# Recognition of CheD by a nanobody

The target was the probable chemoreceptor glutamine deamidase CheD from Bacteria division CPR2, or possibly one domain of it.

Target sequence: MESIEVGMGKLYIAEAPLTLSTSGIGSCIAVCLWSQATKIGGLAHVMLPKRPEGLANLTECDLRYSDVSIHLMVRELESRGVAKSGLIAKIVGGASMFPGLQARSQQMGQKNIEAVKQILEELKIPLSASEIGGTAGRAVSFDIANGIVTVRMTI

Starting nanobody, numbered sequentially rather than by an antibody scheme: DVQLVESGGGLVQPGGSLRLSCAASGRTLSTYATGWFRQAPGKEREFVVAIRWGNKTYDAVSLEGRFTISRDNAKNTVYLQINSLRPEDTAVYYCASERVWFSIDPPFEGDYAYWGQGTLVTVSS

Predicted structure:
């Protein structure tokens, strides 16, 4: 089965029967969007929450940010005829690698989870499954033919 | 199965022009990106130009705009127009199609899964 690796800060959209995968997910989020009707899906490996207000214009193309990546993925799907109303989302990641006396900036996993959930809610894309939080790294395989996201822990 | 077939190569004089064709079956070239690459004798294969969704085109800066890509969706065919030919343009030219429907990566870094057999362009007086 053919598989394509989606690196940090990258975004790919493919149709069945391709599989999209990504690894090295600690505090980052793998965002999978899937259209059952068209058998088309995308995977974005996002690293940061929403863009800071003071930097929004300077970072409008920076795919490390969750708002940039998710909006681009939906735009590219819609521009080619995939209805947003038919999309579902599954997300994986957002681990906290250094629990305890961590500074607020070191809670990036939770900030990413909150940002991604908020963005999906604003876009009215239902979040049908998630494997988020915790302290373990993860790897993801997204089978576009059936929409199944497989998660493997990678200490 | 996806198949790509190049045609239109041949012998041309410096300063001339040539149009190469890449006909596809098993895949719609209007949806998937198509790139042209070339390989001169003794050199590594290099990116020339690509066309992606929405007729967005990309060319190698070093080729100074002498290479123009276009697409005929009705014939499922992509063309490479080569102008102001120079002896250093002598190479086997390949068309290729990207594996994914959309990628943020620049086309010269793209994952091209399907390749034609190539067509030879020779530039000599």
């Amino acid at each position: 089965m053919e598989s394509i690796e989606v690196g940090m800060g990258k975004l790919y959209i493919a149709e069945a029967p391709l599989t999209l995968s990504t690894s090295g997910i600690g505090s980052c989020i793998a965002v999978c969007l899937w259209s059952q009707a068209t058998k088309i899906g995308g995977l974005a490996h996002v690293m940061l929450p929403k863009r800071p207000e003071g930097l929004a214009n300077l970072t409008e193309c920076d795919l490390r940010y969750s708002d940039v990546s998710i909006h681009l993925m939906v735009r590219e799907l819609e521009s080619r005829g995939v209805a947003k109303s038919g999309l579902i989302a599954k997300i994986v990641g957002g681990a906290s690698m250094f629990p305890g006396l961590q500074a607020r900036s070191q809670q990036m996993g939770q900030k990413n989870i909150e940002a991604v959930k908020q963005i999906l809610e604003e876009l009215k894309i239902p979040l049908s499954a998630s494997e988020i939080g915790g302290t373990a790294g993860r790897a993801v395989s997204f089978d576009i033919a059936n929409g199944i996201v497989t998660v493997r822990m990678t200490i | 199965d996806v198949q790509l077939v190049e045609s239109g190569g041949g012998l041309v004089q410096p300063g001339g022009s040539l149009r190469l064709s890449c006909a596809a079956s098993g895949r719609t070239l209007s949806t998937y990106a198509t790139g042209w690459f070339r390989q001169a004798p003794g050199k590594e294969r290099e990116f020339v130009v690509a066309i992606r969704w929405g007729n967005k085109t990309y060319d190698a800066v070093s080729l100074e705009g002498r290479f123009t890509i276009s697409r005929d969706n009705a014939k499922n065919t992509v063309y490479l127009q080569i102008n102001s030919l120079r002896p250093e343009d002598t190479a086997v030219y390949y068309c290729a199609s990207e594996r994914v429907w959309f990628s943020i990566d620049p086309p010269f870094e793209g994952d091209y899964a399907y390749w034609g057999q190539g067509t030879l362009v020779t530039v000599s007086s």

Nothing was measured in the laboratory: all structures and effects on binding were computed.

## 1. D105L

The CDR3 substitution D105L was predicted to be damaging relative to the starting nanobody, which remained the template. Its Asp105 formed a salt bridge with target Lys10 and both hydrogen-bonded to and lay against target Tyr12. The mutant could not be placed reliably on CheD. Leucine offers neither charge nor a hydrogen-bonding side chain, so those polar interactions probably mattered.

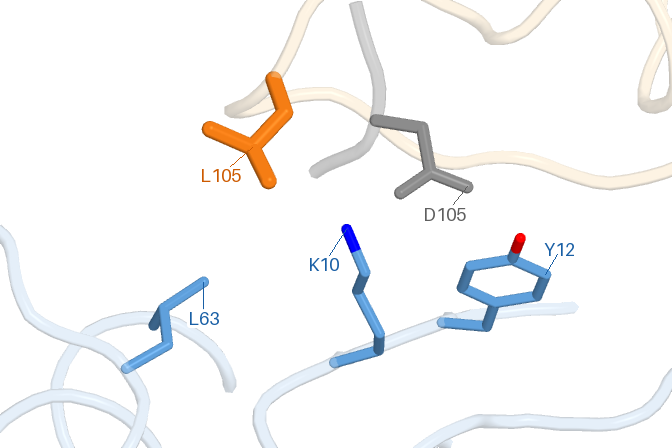
D105L overlaid on the template's pose, with the old side chain gray, the new one orange, and target Lys10, Tyr12 and Leu63 blue. Each close-up shows one of several predicted models, with close polar atoms joined by dashes; a bond that most other predictions lack is treated as absent in the text.

## 2. W53D, R99K and S103T

With W53D, R99K and S103T together, predicted binding was weaker. In the template, Trp53 of CDR2 rested on target Arg80. In CDR3, Arg99 paired with target Glu2 and leaned on Ile4 and Leu18, while Ser103 touched target Tyr12. No dependable complex emerged, and the loss could not be assigned to any single substitution.

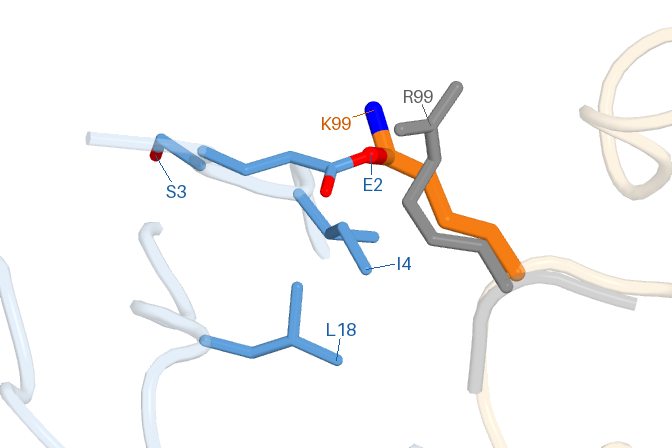
R99K beside target Glu2, Ser3, Ile4 and Leu18.

## 3. F102Y

F102Y made the nanobody less likely to bind, by the model. Phe102 of CDR3 nestled among target Leu11 and Ile13, on a strand, and Glu76 and Arg80, in a helix, while its backbone hydrogen-bonded to that of Ile13. The mutant's placement was uncertain. Tyrosine adds only a hydroxyl, suggesting that this site lacked room for it or a partner to satisfy it.

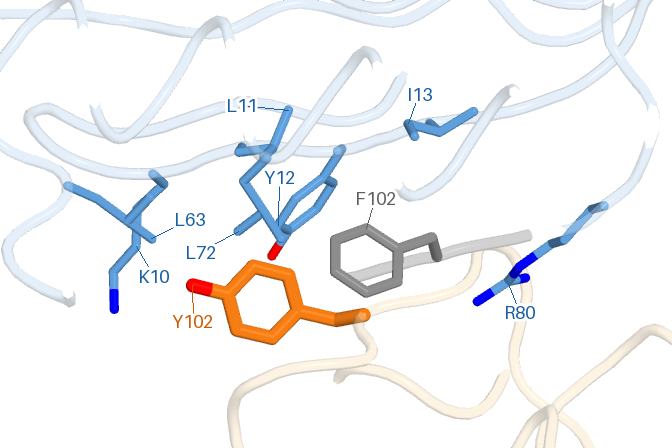
F102Y overlaid on the template's pose, near target Leu11, Ile13, Leu72 and Arg80.

## 4. D111E

For D111E, in CDR3, predicted binding was weaker. Asp111 only grazed target Ile4, yet lengthening it by a methylene left the model without a convincing arrangement of the partners. So faint a contact did not explain the result.

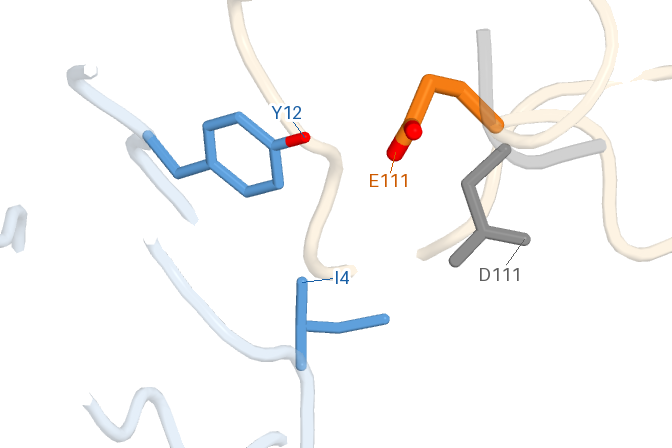
D111E overlaid on the template's pose, with target Ile4 and Tyr12.

## 5. R99G

R99G was predicted to be tolerated, with no gain that would displace the template. Glycine gave up the salt bridge to target Glu2 and the packing against Ile4 and Leu18, and made no lasting contact of its own. The arginine thus seemed dispensable, although the mutant sat differently on CheD, which clouded the comparison.

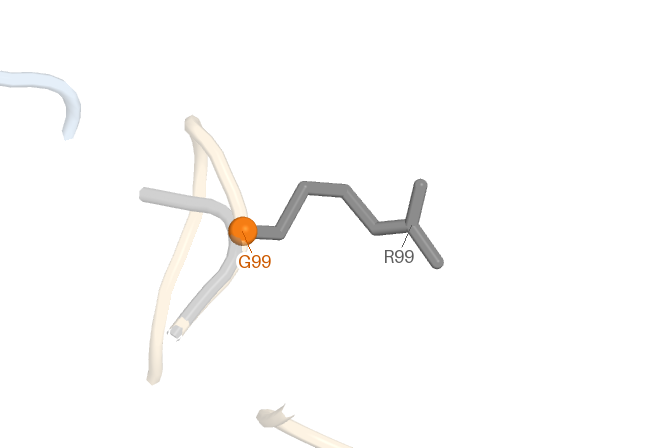
R99G, with the template laid onto the mutant's pose and no target residue near enough to draw.

## 6. W101I

The CDR3 substitution W101I was predicted to be highly advantageous, and the mutant became the template. Trp101 had lain against target Ile13, Ile40, Leu77 and Arg80. Isoleucine kept all of these but Leu77 and added Ala14 and Glu15. The hydrogen bonds from the nanobody's backbone to the Ile13 backbone and to Arg80 survived.

A compact, β-branched side chain favors an extended backbone, and it may have fitted along the target strand more comfortably than the broad indole ring.

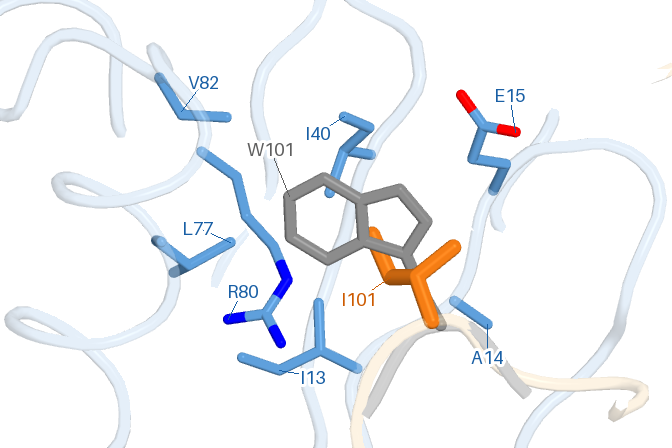
W101I among target Ile13, Ala14, Glu15, Ile40, Leu77 and Arg80.

## 7. R99N

R99N left predicted binding essentially unchanged, and the template stood. Asparagine still touched target Ile4 and Leu18, but a neutral amide could not preserve the salt bridge to Glu2. As with glycine, removing the charge cost little, perhaps because an ion pair with an exposed loop residue competes with water.

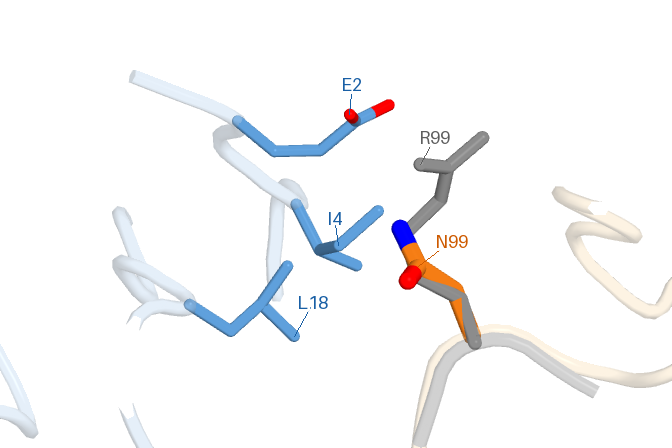
R99N with target Glu2, Ile4 and Leu18.

## 8. W53V

With W53V, the nanobody was much less likely to bind, by the model. Trp53 only brushed target Arg80 in this template, whereas valine settled against it, so the contacts did not account for the loss. The tryptophan may have supported the shape of the nanobody's own loops.

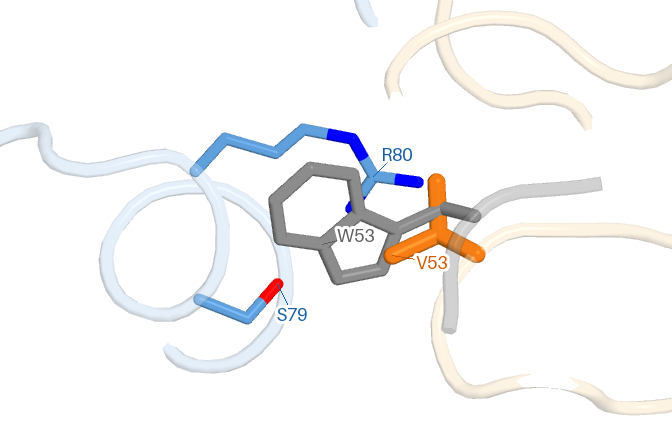
W53V beside target Ser79 and Arg80.

## 9. T31R, R99N and I104L

Combining T31R, R99N and I104L made predicted binding much stronger, and all three passed into the new template. Thr31 of CDR1 had no persistent partner, but arginine reached target Glu15 and formed a salt bridge. Asn99 replaced the salt bridge to target Glu2 with a hydrogen bond and stayed against Ile4 and Leu18. In CDR3, Ile104 had touched target Lys10 and Leu63; leucine kept Leu63 and exchanged Lys10 for the helical Leu72. Elsewhere, the nanobody's Asp111 came to rest on Ile4, and its Ile101 drew away from Ile40.

Since R99N alone had been neutral, the new ion pair and the leucine's more hydrophobic surroundings were plausible sources of the gain, though neither was tested separately.

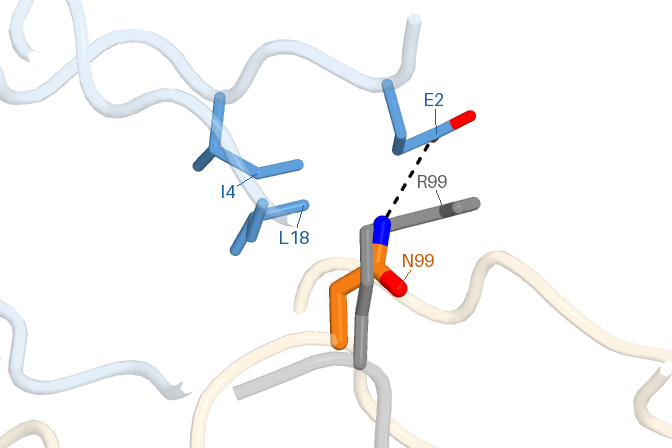
R99N in the triple mutant, with target Glu2, Ile4 and Leu18.

## 10. N99Y, I101W and D111L

The mutant carrying N99Y, I101W and D111L was predicted to bind far more weakly. It replaced the asparagine bonded to target Glu2, the isoleucine lying along target Ile13 to Glu15, and the aspartate touching target Ile4. No trustworthy complex resulted. Restoring Trp101 undid an earlier gain and probably contributed, but the other substitutions could also have done harm.

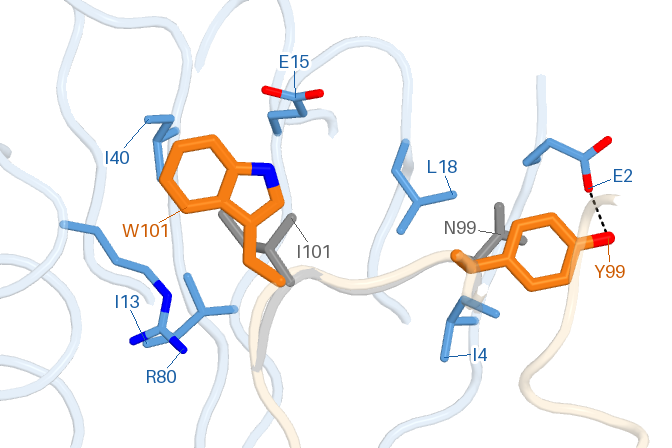
I101W and N99Y, with target residues including Glu2, Ile4, Ile13, Glu15 and Arg80.

## 11. V100I

V100I, in CDR3, was predicted to be tolerated, and the template kept its valine. Both side chains lay against target Tyr12, and isoleucine also reached Ile4. Meanwhile the nanobody's Asn99 lost touch with Ile4, and its Asp105 moved up against target Lys10. The added carbon seemed to redistribute packing more than improve it.

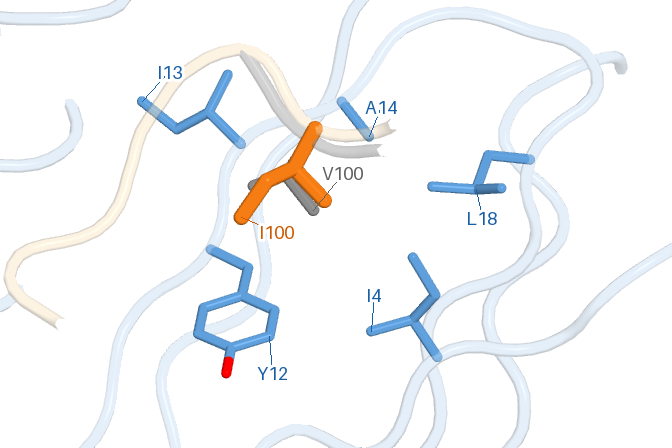
V100I near target Ile4, Tyr12, Ile13, Ala14 and Leu18.

## 12. Y114G

The CDR3 substitution Y114G was predicted to be advantageous and was carried forward in the template. Neither tyrosine nor glycine made sustained contact with CheD, and the only change noted at the interface was that the nanobody's Asn99 left target Ile4. The contacts therefore offered no explanation. Glycine near the base of CDR3 may have let the loop settle more favorably.

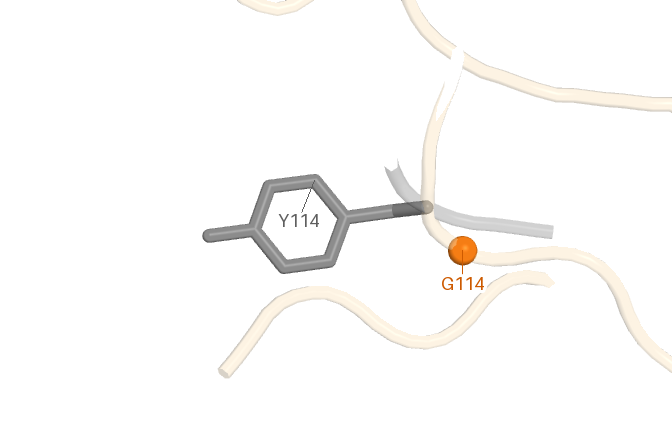
Y114G, with no target residue close enough to be drawn.

## 13. R31N, V100P and I101Y

Together, R31N, V100P and I101Y were predicted to be severely damaging, and the mutant's position on CheD was unresolved. Asparagine removed the charge with which Arg31 paired with target Glu15. Proline constrained the backbone where Val100 had met target Tyr12. Tyrosine put a large ring where Ile101 had fitted against target Ile13, Ala14 and Arg80. Each was a credible liability, but their effects could not be separated.

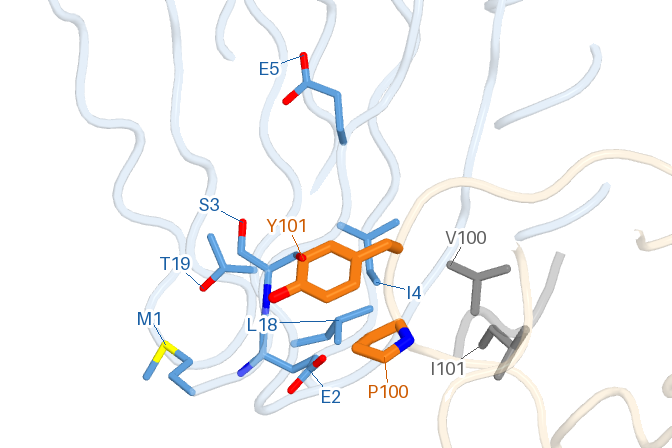
I101Y and V100P overlaid on the template's pose, with target residues including Glu2, Ile4 and Leu18.

## 14. Y32H

After Y32H, in CDR1, the nanobody was about as likely to bind, by the model, and the template was retained. Tyr32 both hydrogen-bonded to and packed against target Glu15; histidine preserved only the bond. The nanobody's Ile101 picked up contact with Glu15, and its Asn99 with target Leu18. Either ring can donate a hydrogen bond to a carboxylate, which may have been what this position chiefly required.

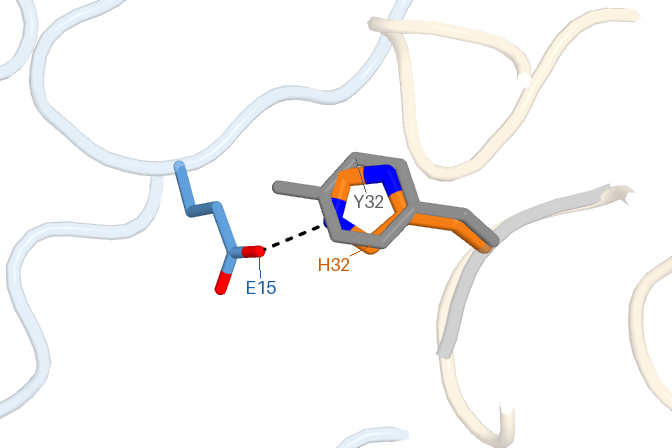
Y32H facing target Glu15.

## 15. F102V

Predicted binding was far weaker with F102V. The template's Phe102 bridged target Leu11 and Ile13 on the strand and Leu72, Glu76 and Arg80 on the helix, and the valine mutant found no well-defined seat. Valine was presumably too short to span that space. Taken with the tyrosine result, this suggested a site closely matched to a plain phenyl ring.

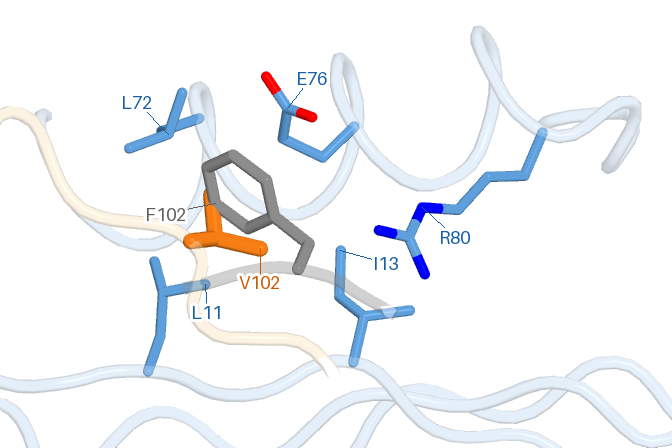
F102V among target Leu11, Ile13, Leu72, Glu76 and Arg80.

## 16. D111E

D111E, now made in the current template, was predicted to be strongly damaging. Asp111 rested on target Ile4, close to the like charge of Glu2. Glu111 instead made a backbone-to-backbone hydrogen bond with target Ser3, while the nanobody's Asn99 gained contact with Leu18 and its Ile101 with Ile40.

These additions did not amount to a better complex, and the cause was unclear. Glutamate had now fared worse in both templates, hinting that the shorter aspartate helped to shape CDR3.

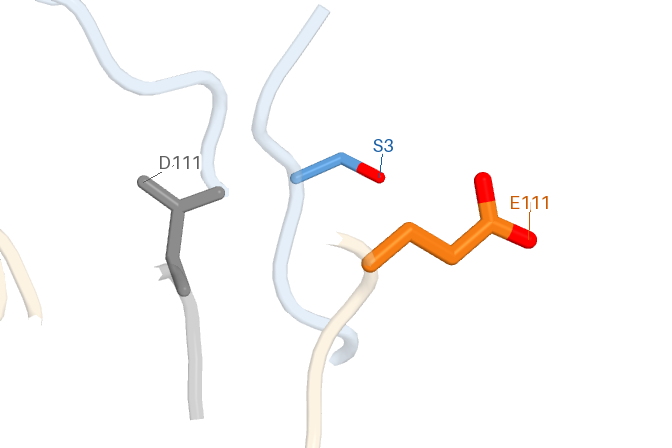
D111E near target Ser3, with the template laid onto the mutant's pose.

## 17. F102L, D105W and D111Y

F102L, D105W and D111Y jointly left the nanobody far less likely to bind, by the model, and no reliable complex was obtained. The mutant lacked the phenyl ring between the target's strand and helix, the carboxylate that engaged target Lys10 and Tyr12, and the aspartate beside target Ile4. Each position had already proved sensitive on its own, so none could be singled out.

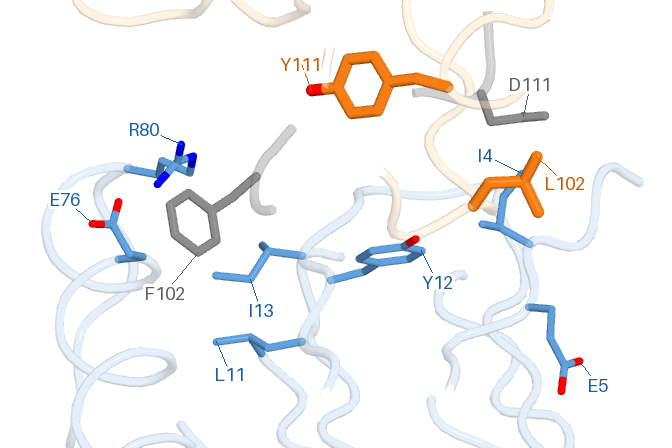
F102L and D111Y overlaid on the template's pose, with target residues including Ile4, Leu11, Ile13, Glu76 and Arg80.

## 18. S103G

S103G was predicted to be very damaging. Ser103 had lain against target Tyr12, whereas glycine only skimmed Leu11 and Tyr12, and the nanobody's Asp105 lost its salt bridge to target Lys10. Removing even this small side chain may have loosened the stretch of CDR3 that held the aspartate in place.

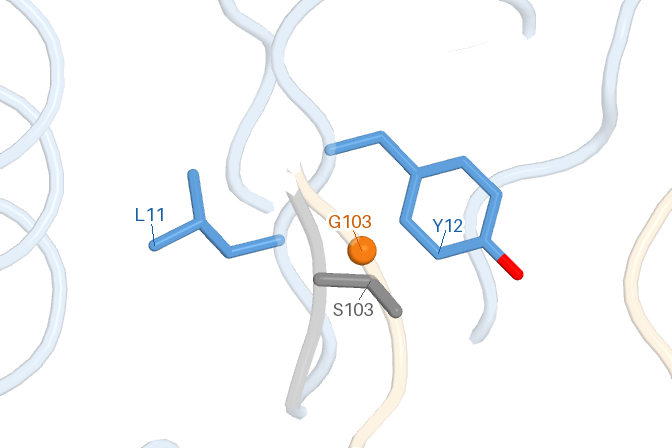
S103G beside target Leu11 and Tyr12.

## The resulting nanobody and what CheD favored

The best design was mutant 12, which carried T31R, R99N, W101I, I104L and Y114G. Its predicted binding was much stronger than that of the starting nanobody, and its interface was modelled with confidence.

Final sequence: DVQLVESGGGLVQPGGSLRLSCAASGRTLSRYATGWFRQAPGKEREFVVAIRWGNKTYDAVSLEGRFTISRDNAKNTVYLQINSLRPEDTAVYYCASENVIFSLDPPFEGDYAGWGQGTLVTVSS

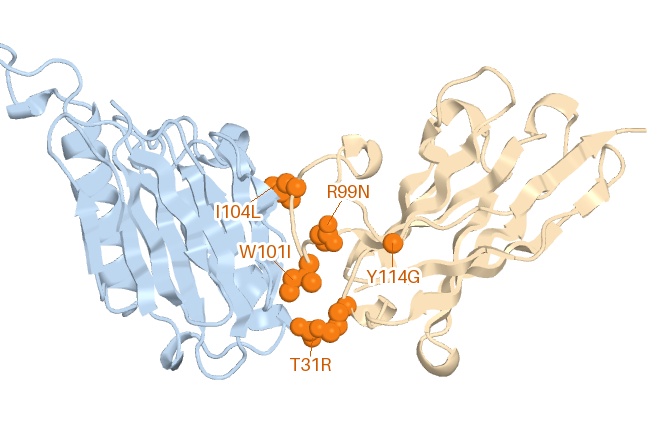
The whole final complex, with CheD pale blue, the nanobody pale orange, and side chains that differ from the start as orange spheres.

The predictions favored a CDR3 that ran along the target strand from Lys10 to Glu15, with the backbone of nanobody residues 101 and 102 hydrogen-bonded to target Ile13. Position 101 was better served by a compact, branched aliphatic residue than by tryptophan, and position 102 by phenylalanine reaching across to the target helix. Valine or isoleucine at 100 and serine at 103 covered target Tyr12. Leucine at 104 met target Leu63 and Leu72, although its benefit was seen only in combination.

Polar partners flanked this core. Asp105 complemented target Lys10 and Tyr12, while Arg31, likewise introduced in combination, and a hydrogen-bond donor at 32 addressed target Glu15. Position 99 needed no positive charge, and glycine was preferred to tyrosine at 114 despite making no steady contact.

The predictions argued against enlarging or shrinking Phe102, making position 105 hydrophobic, and reducing Ser103 to glycine. They also favored keeping Trp53 and Asp111, whose modest contacts with CheD understated the predicted cost of replacing them.